A nanobody against a Bacillota glycosyl transferase

The target was a glycosyl transferase from Bacillota, possibly a single domain of it: MKHRIIAEKMITNTVPNDYKFFMFNGKMDSVMVCTNRASGHPTFRFYDKEWNRLLYQKPELEPESNVERPENYEKMIRIAEQLSENLVHMRVDLYNIDGQIYFGELTFFDQGGFDTDITLETDLKWGELMDLEKIK

The starting design was a nanobody, numbered here straight along its chain: QVQLVESGGGLVQAGGSLRLSCAASGSTSGAVQIGWYRQAPGKQRELVAAITKVLPDFYADSVKGRFTLSRDNAKNTVYLQMNSLKPEDTAVYYCNVIAGGEYWGQGTQVTVSS

Structure prediction before any mutation:
């Protein structure tokens, strides 16, 4: 068991990136990467399964820079799929420290799942994905 | 469908210990999360500790090293051993299961006096 190593990493002043996977019917739509959390001014970027940048935020909020694809990204996706299994929608929050993946949080409600101003288009897309009666 | 019943709460002096139990009726196989939340008066409910399907057990920073999860599959029961209790641990503690839906117990009060 690696409890001691994990505790030591979390005790340091290093704040790992937070990866929030937006899952709908067990399938990934996107991941929001949260950086600079220790500064009190977190920065958000959205990526798809292939690590292509998605412009889901209002333009004034979109950083020009990108963040590096995390080690074991494909494993993170598989974990997010397993943790959202048989659920209409879920945000799966994970940490990644040197390729080791840790649980953060599971969040059901879409209204509480956003930490940034997303575009109207993105909001409507996610709403339709949550409403199974409208999915054809 | 899962029904959850918590027990083991009560009044304890700071530095003391309590063990909370959450007995489940119905299958928890396939659960993605089984754990404990707490809510202090006037505060938001927070995740304290959880067993997850594919990752190491979760503990909130405020309880690491003091609280320990365990599970008795024969009794379909999850335990939270709470040691070195502090007044800040005073809250209603809720058992939670996520398995095709979200299920909550009624909660059990823990009060830690100084």
């Amino acid at each position: 068991m690696k409890h001691r190593i994990i505790a030591e990493k979390m005790i340091t002043n290093t704040v790992p990136n937070d990866y929030k996977f937006f899952m709908f019917n067990g399938k990934m739509d996107s991941v929001m990467v949260c950086t600079n959390r220790a500064s009190g001014h977190p920065t958000f970027r959205f990526y798809d399964k292939e690590w292509n940048r998605l412009l889901y935020q209002k333009p004034e909020l979109e950083p020009e820079s990108n963040v590096e694809r995390p080690e074991n990204y494909e494993k993170m996706i598989r974990i997010a799929e397993q943790l959202s299994e048989n659920l209409v929608h879920m945000r799966v929050d994970l940490y990644n420290i040197d390729g080791q993946i840790y649980f953060g949080e599971l969040t059901f409600f879409d209204q509480g799942g956003f930490d940034t101003d997303i575009t109207l288009e993105t909001d409507l897309k996610w709403g339709e994905l949550m409403d199974l009666e409208k999915i054809k | 469908q899962v029904q959850l019943v918590e027990s083991g709460g009560g009044l304890v002096q700071a530095g003391g210990s309590l063990r909370l139990s959450c007995a489940a009726s119905g299958s928890t196989s396939g659960a993605v999360q089984i754990g404990w939340y707490r809510q202090a008066p006037g505060k938001q409910r927070e995740l304290v500790a959880a067993i997850t399907k594919v990752l190491p057990d979760f503990y909130a920073d405020s309880v690491k090293g003091r609280f320990t999860l365990s599970r008795d599959n024969a009794k379909n029961t999850v335990y939270l051993q709470m040691n070195s209790l502090k007044p800040e641990d005073t809250a209603v503690y809720y058992c939670n299961v996520i398995a095709g839906g979200e299920y909550w117990g009624q909660g059990t009060q823990v009060t830690v006096s100084s």

The site on the target was largely hydrophobic. It took in Ile79, Gln82 and Leu83 in helix, Met90, Leu94, Ile101, Phe103 and Leu106 in strands, and Glu85, Asn86, Leu87 and Phe108 in loops. The nanobody met it with all three CDR loops, and each variant was built on the working design, the best one up to that point. All structures and outcomes were computed, and none was checked by experiment.

1. The first variant combined V32I, K53R, P56V and F58I. In CDR1, Val32 had rested against the target's Leu83. In CDR2, Lys53 had formed a salt bridge with the target's Glu85, Phe58 had leaned on its Phe103, and Pro56 had no consistent partner. Predicted affinity was far lower. The variant could not be placed reliably on the target, so no single substitution could be blamed, and the starting design stayed.

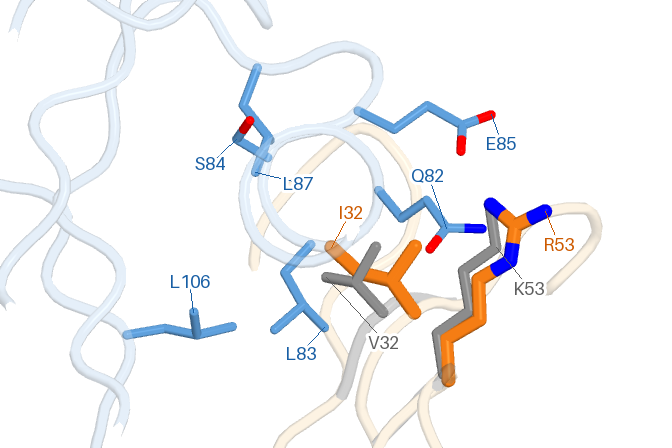
K53R and V32I are overlaid on the earlier pose near the target's Leu83 and Glu85, with old side chains gray, new ones orange and target residues blue. Throughout, dashed lines are the polar contacts of just the one model drawn; the description keeps to bonds found in a majority of the models.

2. Next came L55F, P56A, F58H and I98Y. Leu55 had lain among the target's Ile79, Ile101 and Phe103, and Ile98, in CDR3, among its Leu87, Leu106 and Phe108. Phe58 had touched the target's Phe103, while Pro56 had no regular contact. Computed binding went down sharply, and the set was dropped. No dependable pose emerged. Rings at 55 and 98 may have crowded spaces that suited aliphatic side chains, though the other substitutions could also have been responsible.

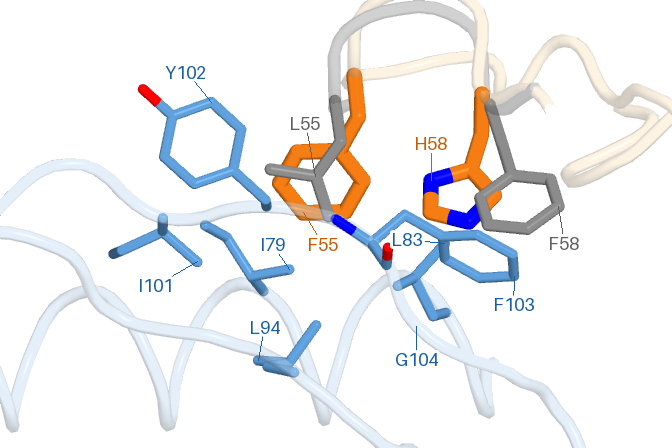
L55F and F58H are laid onto the earlier pose beside the target's Ile79, Ile101 and Phe103.

3. K53W, on its own, replaced the CDR2 lysine that paired with the target's Glu85. It was predicted to be strongly deleterious, and the lysine was kept. The placement of the nanobody became uncertain. Tryptophan is bulky, rigid and uncharged, so it cannot form a salt bridge, and the loss of that pairing or a poor fit of the ring was a likely cause.

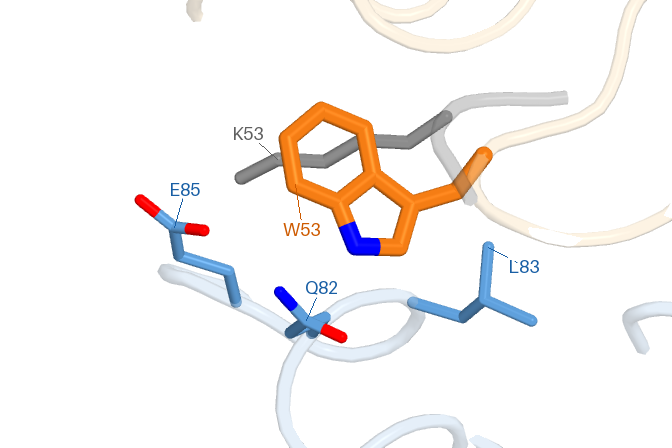
K53W is superimposed on the earlier pose with the target's Gln82, Leu83 and Glu85.

4. I98V shortened the CDR3 side chain that sat against the target's Leu87, Leu106 and Phe108. The modelled interaction got weaker, so isoleucine stayed. Valine still met Leu87 and Phe108 but no longer reached Leu106. With one carbon fewer, it probably filled this hydrophobic patch less completely.

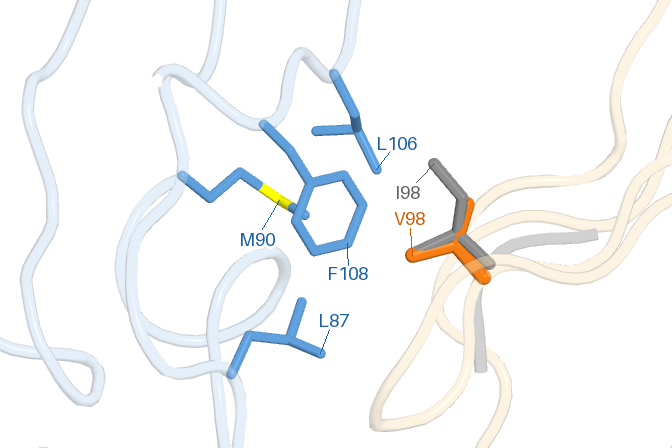
I98V is shown among the target's Leu87, Met90, Leu106 and Phe108.

5. T52I changed a CDR2 threonine that had touched the target's Phe103. The variant was predicted to bind better and became the working design. Ile52 kept Phe103 and also reached the target's Leu83. Nearby, the binder's Val54 lost its contact with Leu83, and Leu55 lost the target's Ile101. Isoleucine retains threonine's branched shape but trades the hydroxyl for more hydrocarbon, which likely suited a position between two nonpolar side chains.

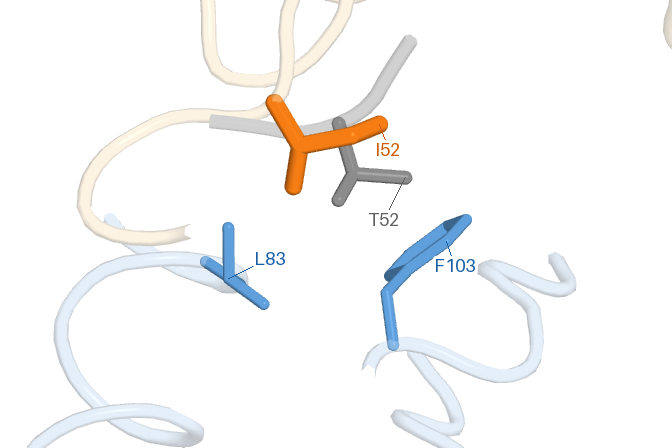
T52I is drawn with the target's Leu83 and Phe103.

6. I52T, V54L, G100N and G101L were made together. Ile52 had spanned the target's Leu83 and Phe103, and Val54 had rested on its Ile79 and Gln82. In CDR3, Gly100 had grazed the target's Asn86 and Leu87, and Gly101 only Leu87. Predicted affinity was much lower, and the working design was unchanged. The nanobody shifted on the target. Thr52 kept only Phe103, Leu54 added Leu83, Asn100 remained marginal, and Leu101 found no lasting partner. The binder's Val32 gained the target's Leu106, its Leu55 regained Ile101, and its Tyr37 formed a hydrogen bond to Glu105, but the Lys53 salt bridge broke. The new contacts apparently could not offset losing that bridge and the isoleucine.

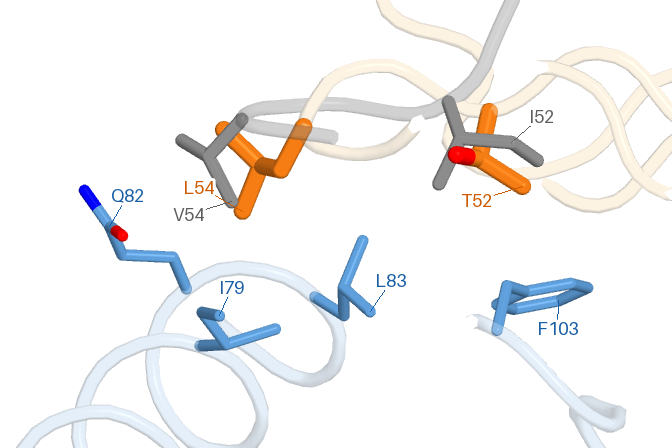
V54L and I52T appear beside the target's Ile79, Gln82, Leu83 and Phe103.

7. This variant carried F58Y, I98L, G101V and E102Q. Phe58 had contacted the target's Phe103, and in the working design Ile98 lay against its Leu87 and Phe108. Gly101 had brushed Leu87, and Glu102 had rested on Phe108. Computed binding went down, and none of the four was adopted. Tyr58 and Gln102 kept the old partners, Leu98 held Phe108 but exchanged Leu87 for Leu106, and Val101 had no persistent contact. Looser coverage of Leu87 was one possible explanation.

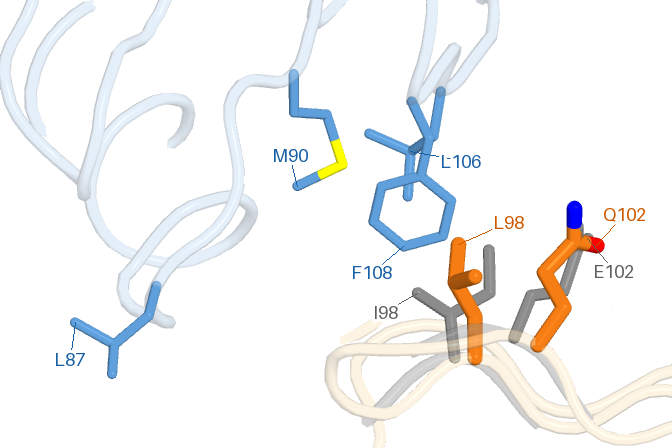
I98L and E102Q are shown with the target's Leu87, Met90, Leu106 and Phe108.

8. F58L alone removed the CDR2 ring that lay against the target's Phe103. The modelled interaction got much weaker, and Phe58 was retained. Leucine still touched Phe103, so the contacts alone did not explain the result. A broad, flat ring may have matched its aromatic partner in a way that a branched side chain could not.

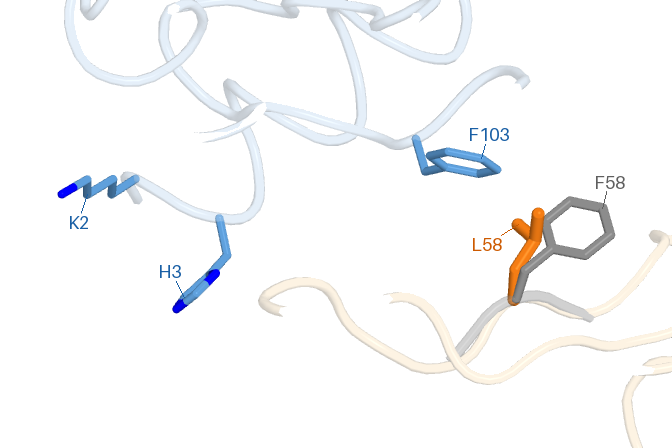
F58L is drawn near the target's Lys2, His3 and Phe103.

9. V32I, L55I, I98T and G101D spanned all three CDRs. Val32 had met the target's Leu83, Leu55 its Ile79 and Phe103, and Ile98 its Leu87 and Phe108, while Gly101 had lightly touched Leu87. The variant was predicted to bind far worse and was set aside. It had no trustworthy pose. Bringing a hydroxyl and a negative charge toward the nonpolar Leu87 region may have been costly, but neither was tested alone.

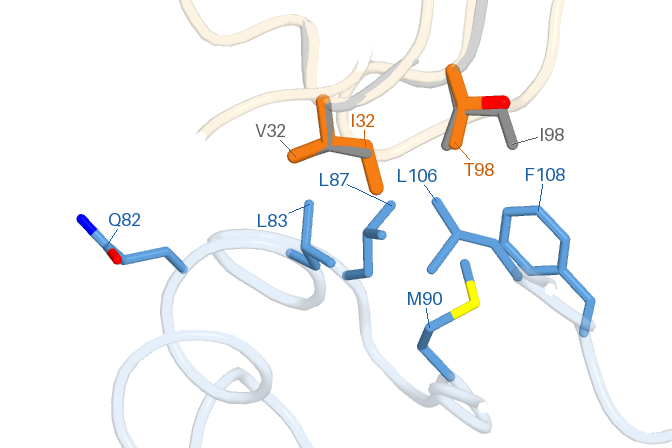
V32I and I98T are overlaid on the earlier pose near the target's Leu83, Leu87, Leu106 and Phe108.

10. I52V, V54S, I98V and G100D followed. Ile52 had contacted the target's Leu83 and Phe103, Val54 its Ile79 and Gln82, and Ile98 its Leu87 and Phe108. Gly100 had skimmed Asn86 and Leu87. Together they were predicted to be highly deleterious, and the working design stood. The pose was too uncertain to read. Three hydrophobic side chains had shrunk at once, which plausibly left the interface underfilled, and I98V had already lowered predicted affinity by itself.

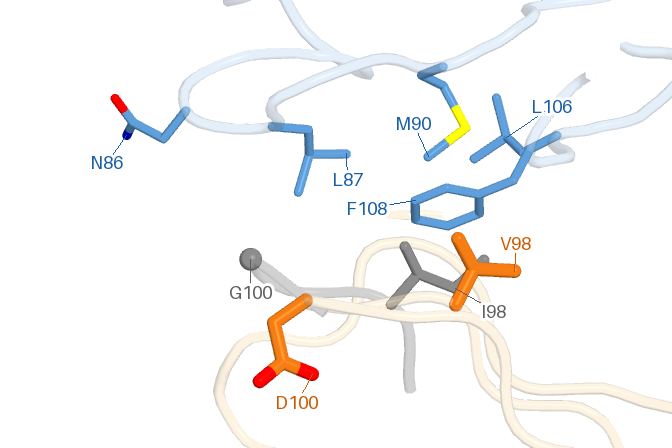
I98V and G100D are shown with the target's Asn86, Leu87, Leu106 and Phe108.

11. K53Y, V54Y and L55V rewrote a stretch of CDR2, and I98V accompanied them. Lys53 had paired with the target's Glu85, Val54 had touched its Ile79 and Gln82, Leu55 its Ile79 and Phe103, and Ile98 its Leu87 and Phe108. Computed binding fell steeply, so nothing was carried forward. No convincing placement was found. Tyrosine, like tryptophan, could not supply the positive charge at 53, although that was only one of several possible causes.

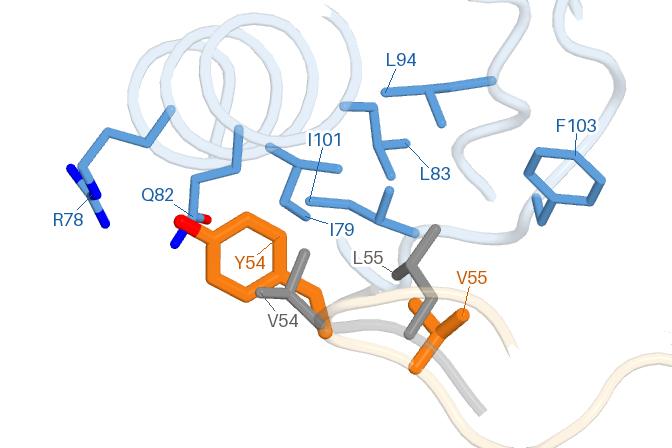
L55V and V54Y are laid onto the earlier pose by the target's Ile79, Gln82, Leu83 and Phe103.

12. V54H altered just the CDR2 valine that sat on the target's helix at Ile79 and Gln82. Predicted affinity was far lower, and valine stayed. Histidine kept Gln82 but lost Ile79. Its larger, polar ring probably could not settle against the isoleucine as the compact valine had.

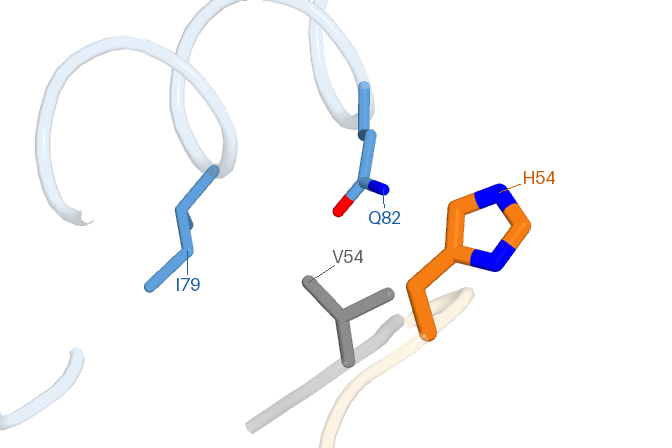
V54H appears with the target's Ile79 and Gln82.

13. Another variant joined Q33I, I52Y, V54N and G101I. In the working design, Gln33 of CDR1 had only grazed the target's Phe103 and Leu106, as Gly101 had its Leu87. Ile52 had lain against the target's Leu83 and Phe103, and Val54 against its Ile79 and Gln82. The modelled interaction got far weaker, and the variant was discarded. Its position on the target was unresolved. Tyrosine may have been too large at 52, or asparagine too polar at 54, but the effects could not be separated.

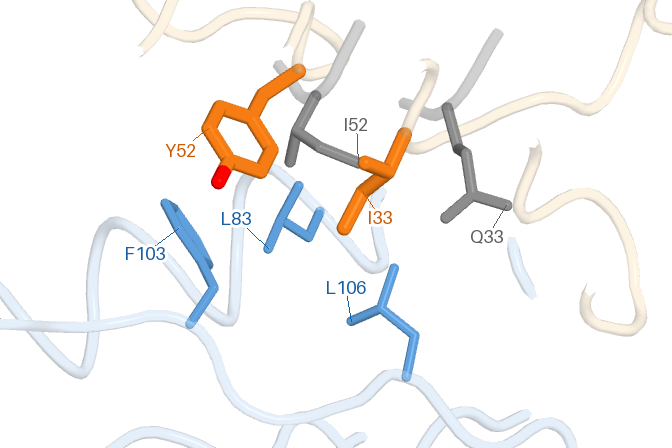
I52Y and Q33I are drawn with the target's Leu83, Phe103 and Leu106.

14. G30S in CDR1 came with A99Q, G100F and E102Q in CDR3. Gly30 and Ala99 had no regular partners, Gly100 had brushed the target's Asn86 and Leu87, and Glu102 had rested on its Phe108. The set was predicted to be beneficial, and all four entered the working design. Phe100 now lay against Asn86, Gln99 lightly touched Leu87, Gln102 kept Phe108, and Ser30 remained without a partner. The new ring may have added useful surface at the target's loop, and a neutral amide may have suited Phe108 better than a carboxylate. No substitution was isolated, however, and E102Q had also appeared in variant 7, where computed binding went down.

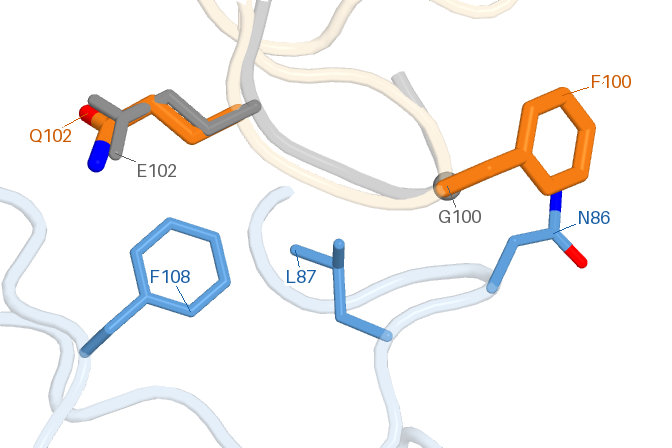
G100F and E102Q are shown beside the target's Asn86, Leu87 and Phe108.

15. F58P put proline in place of the CDR2 phenylalanine facing the target's Phe103. This variant was predicted to bind worse, and Phe58 remained. Proline, like leucine before it, still touched Phe103, again suggesting that the size and shape of the aromatic ring mattered. The contacts did not explain why proline cost less than leucine had in an earlier working design.

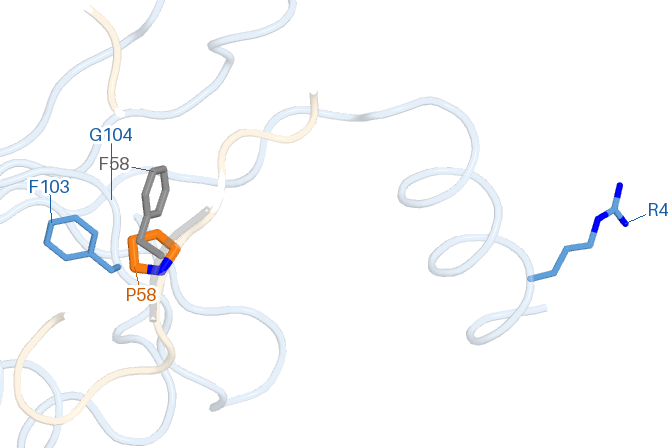
F58P is drawn near the target's Arg4, Phe103 and Gly104.

The best design overall was variant 14, which carried G30S, T52I, A99Q, G100F and E102Q. It was predicted to bind far better than the start, and its interface was modelled with confidence. Its sequence was: QVQLVESGGGLVQAGGSLRLSCAASGSTSSAVQIGWYRQAPGKQRELVAAIIKVLPDFYADSVKGRFTLSRDNAKNTVYLQMNSLKPEDTAVYYCNVIQFGQYWGQGTQVTVSS

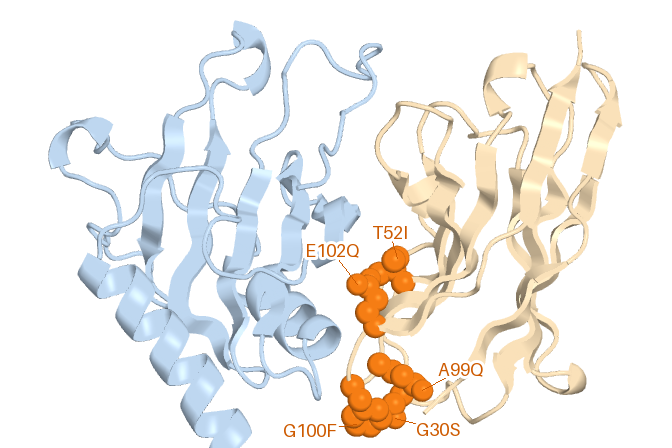
The whole final complex is shown with the target pale blue, the binder pale orange and the side chains that differ from the start as orange spheres.

For this target, the predictions favored a closely fitted hydrophobic surface with one salt bridge. Single substitutions gave the clearest evidence. In the binder's CDR2, they favored isoleucine at 52 against the target's Leu83 and Phe103, lysine at 53 opposite Glu85, a compact valine at 54 on Ile79 and Gln82, and phenylalanine at 58 against Phe103. In CDR3, they favored isoleucine over valine at 98, where it finally met the target's Leu87, Leu106 and Phe108.

The binder's Val32 on Leu83 and Leu55 on Ile79 and Phe103 completed the hydrophobic surface, though neither was varied alone. Its Phe100 on Asn86 and Gln102 on Phe108 were supported only as part of a group. The predictions argued against giving up the charge at 53, putting a polar ring at 54, removing the aromatic ring at 58 or shortening 98. Every variant that changed several of the core hydrophobic positions at once was predicted to bind worse.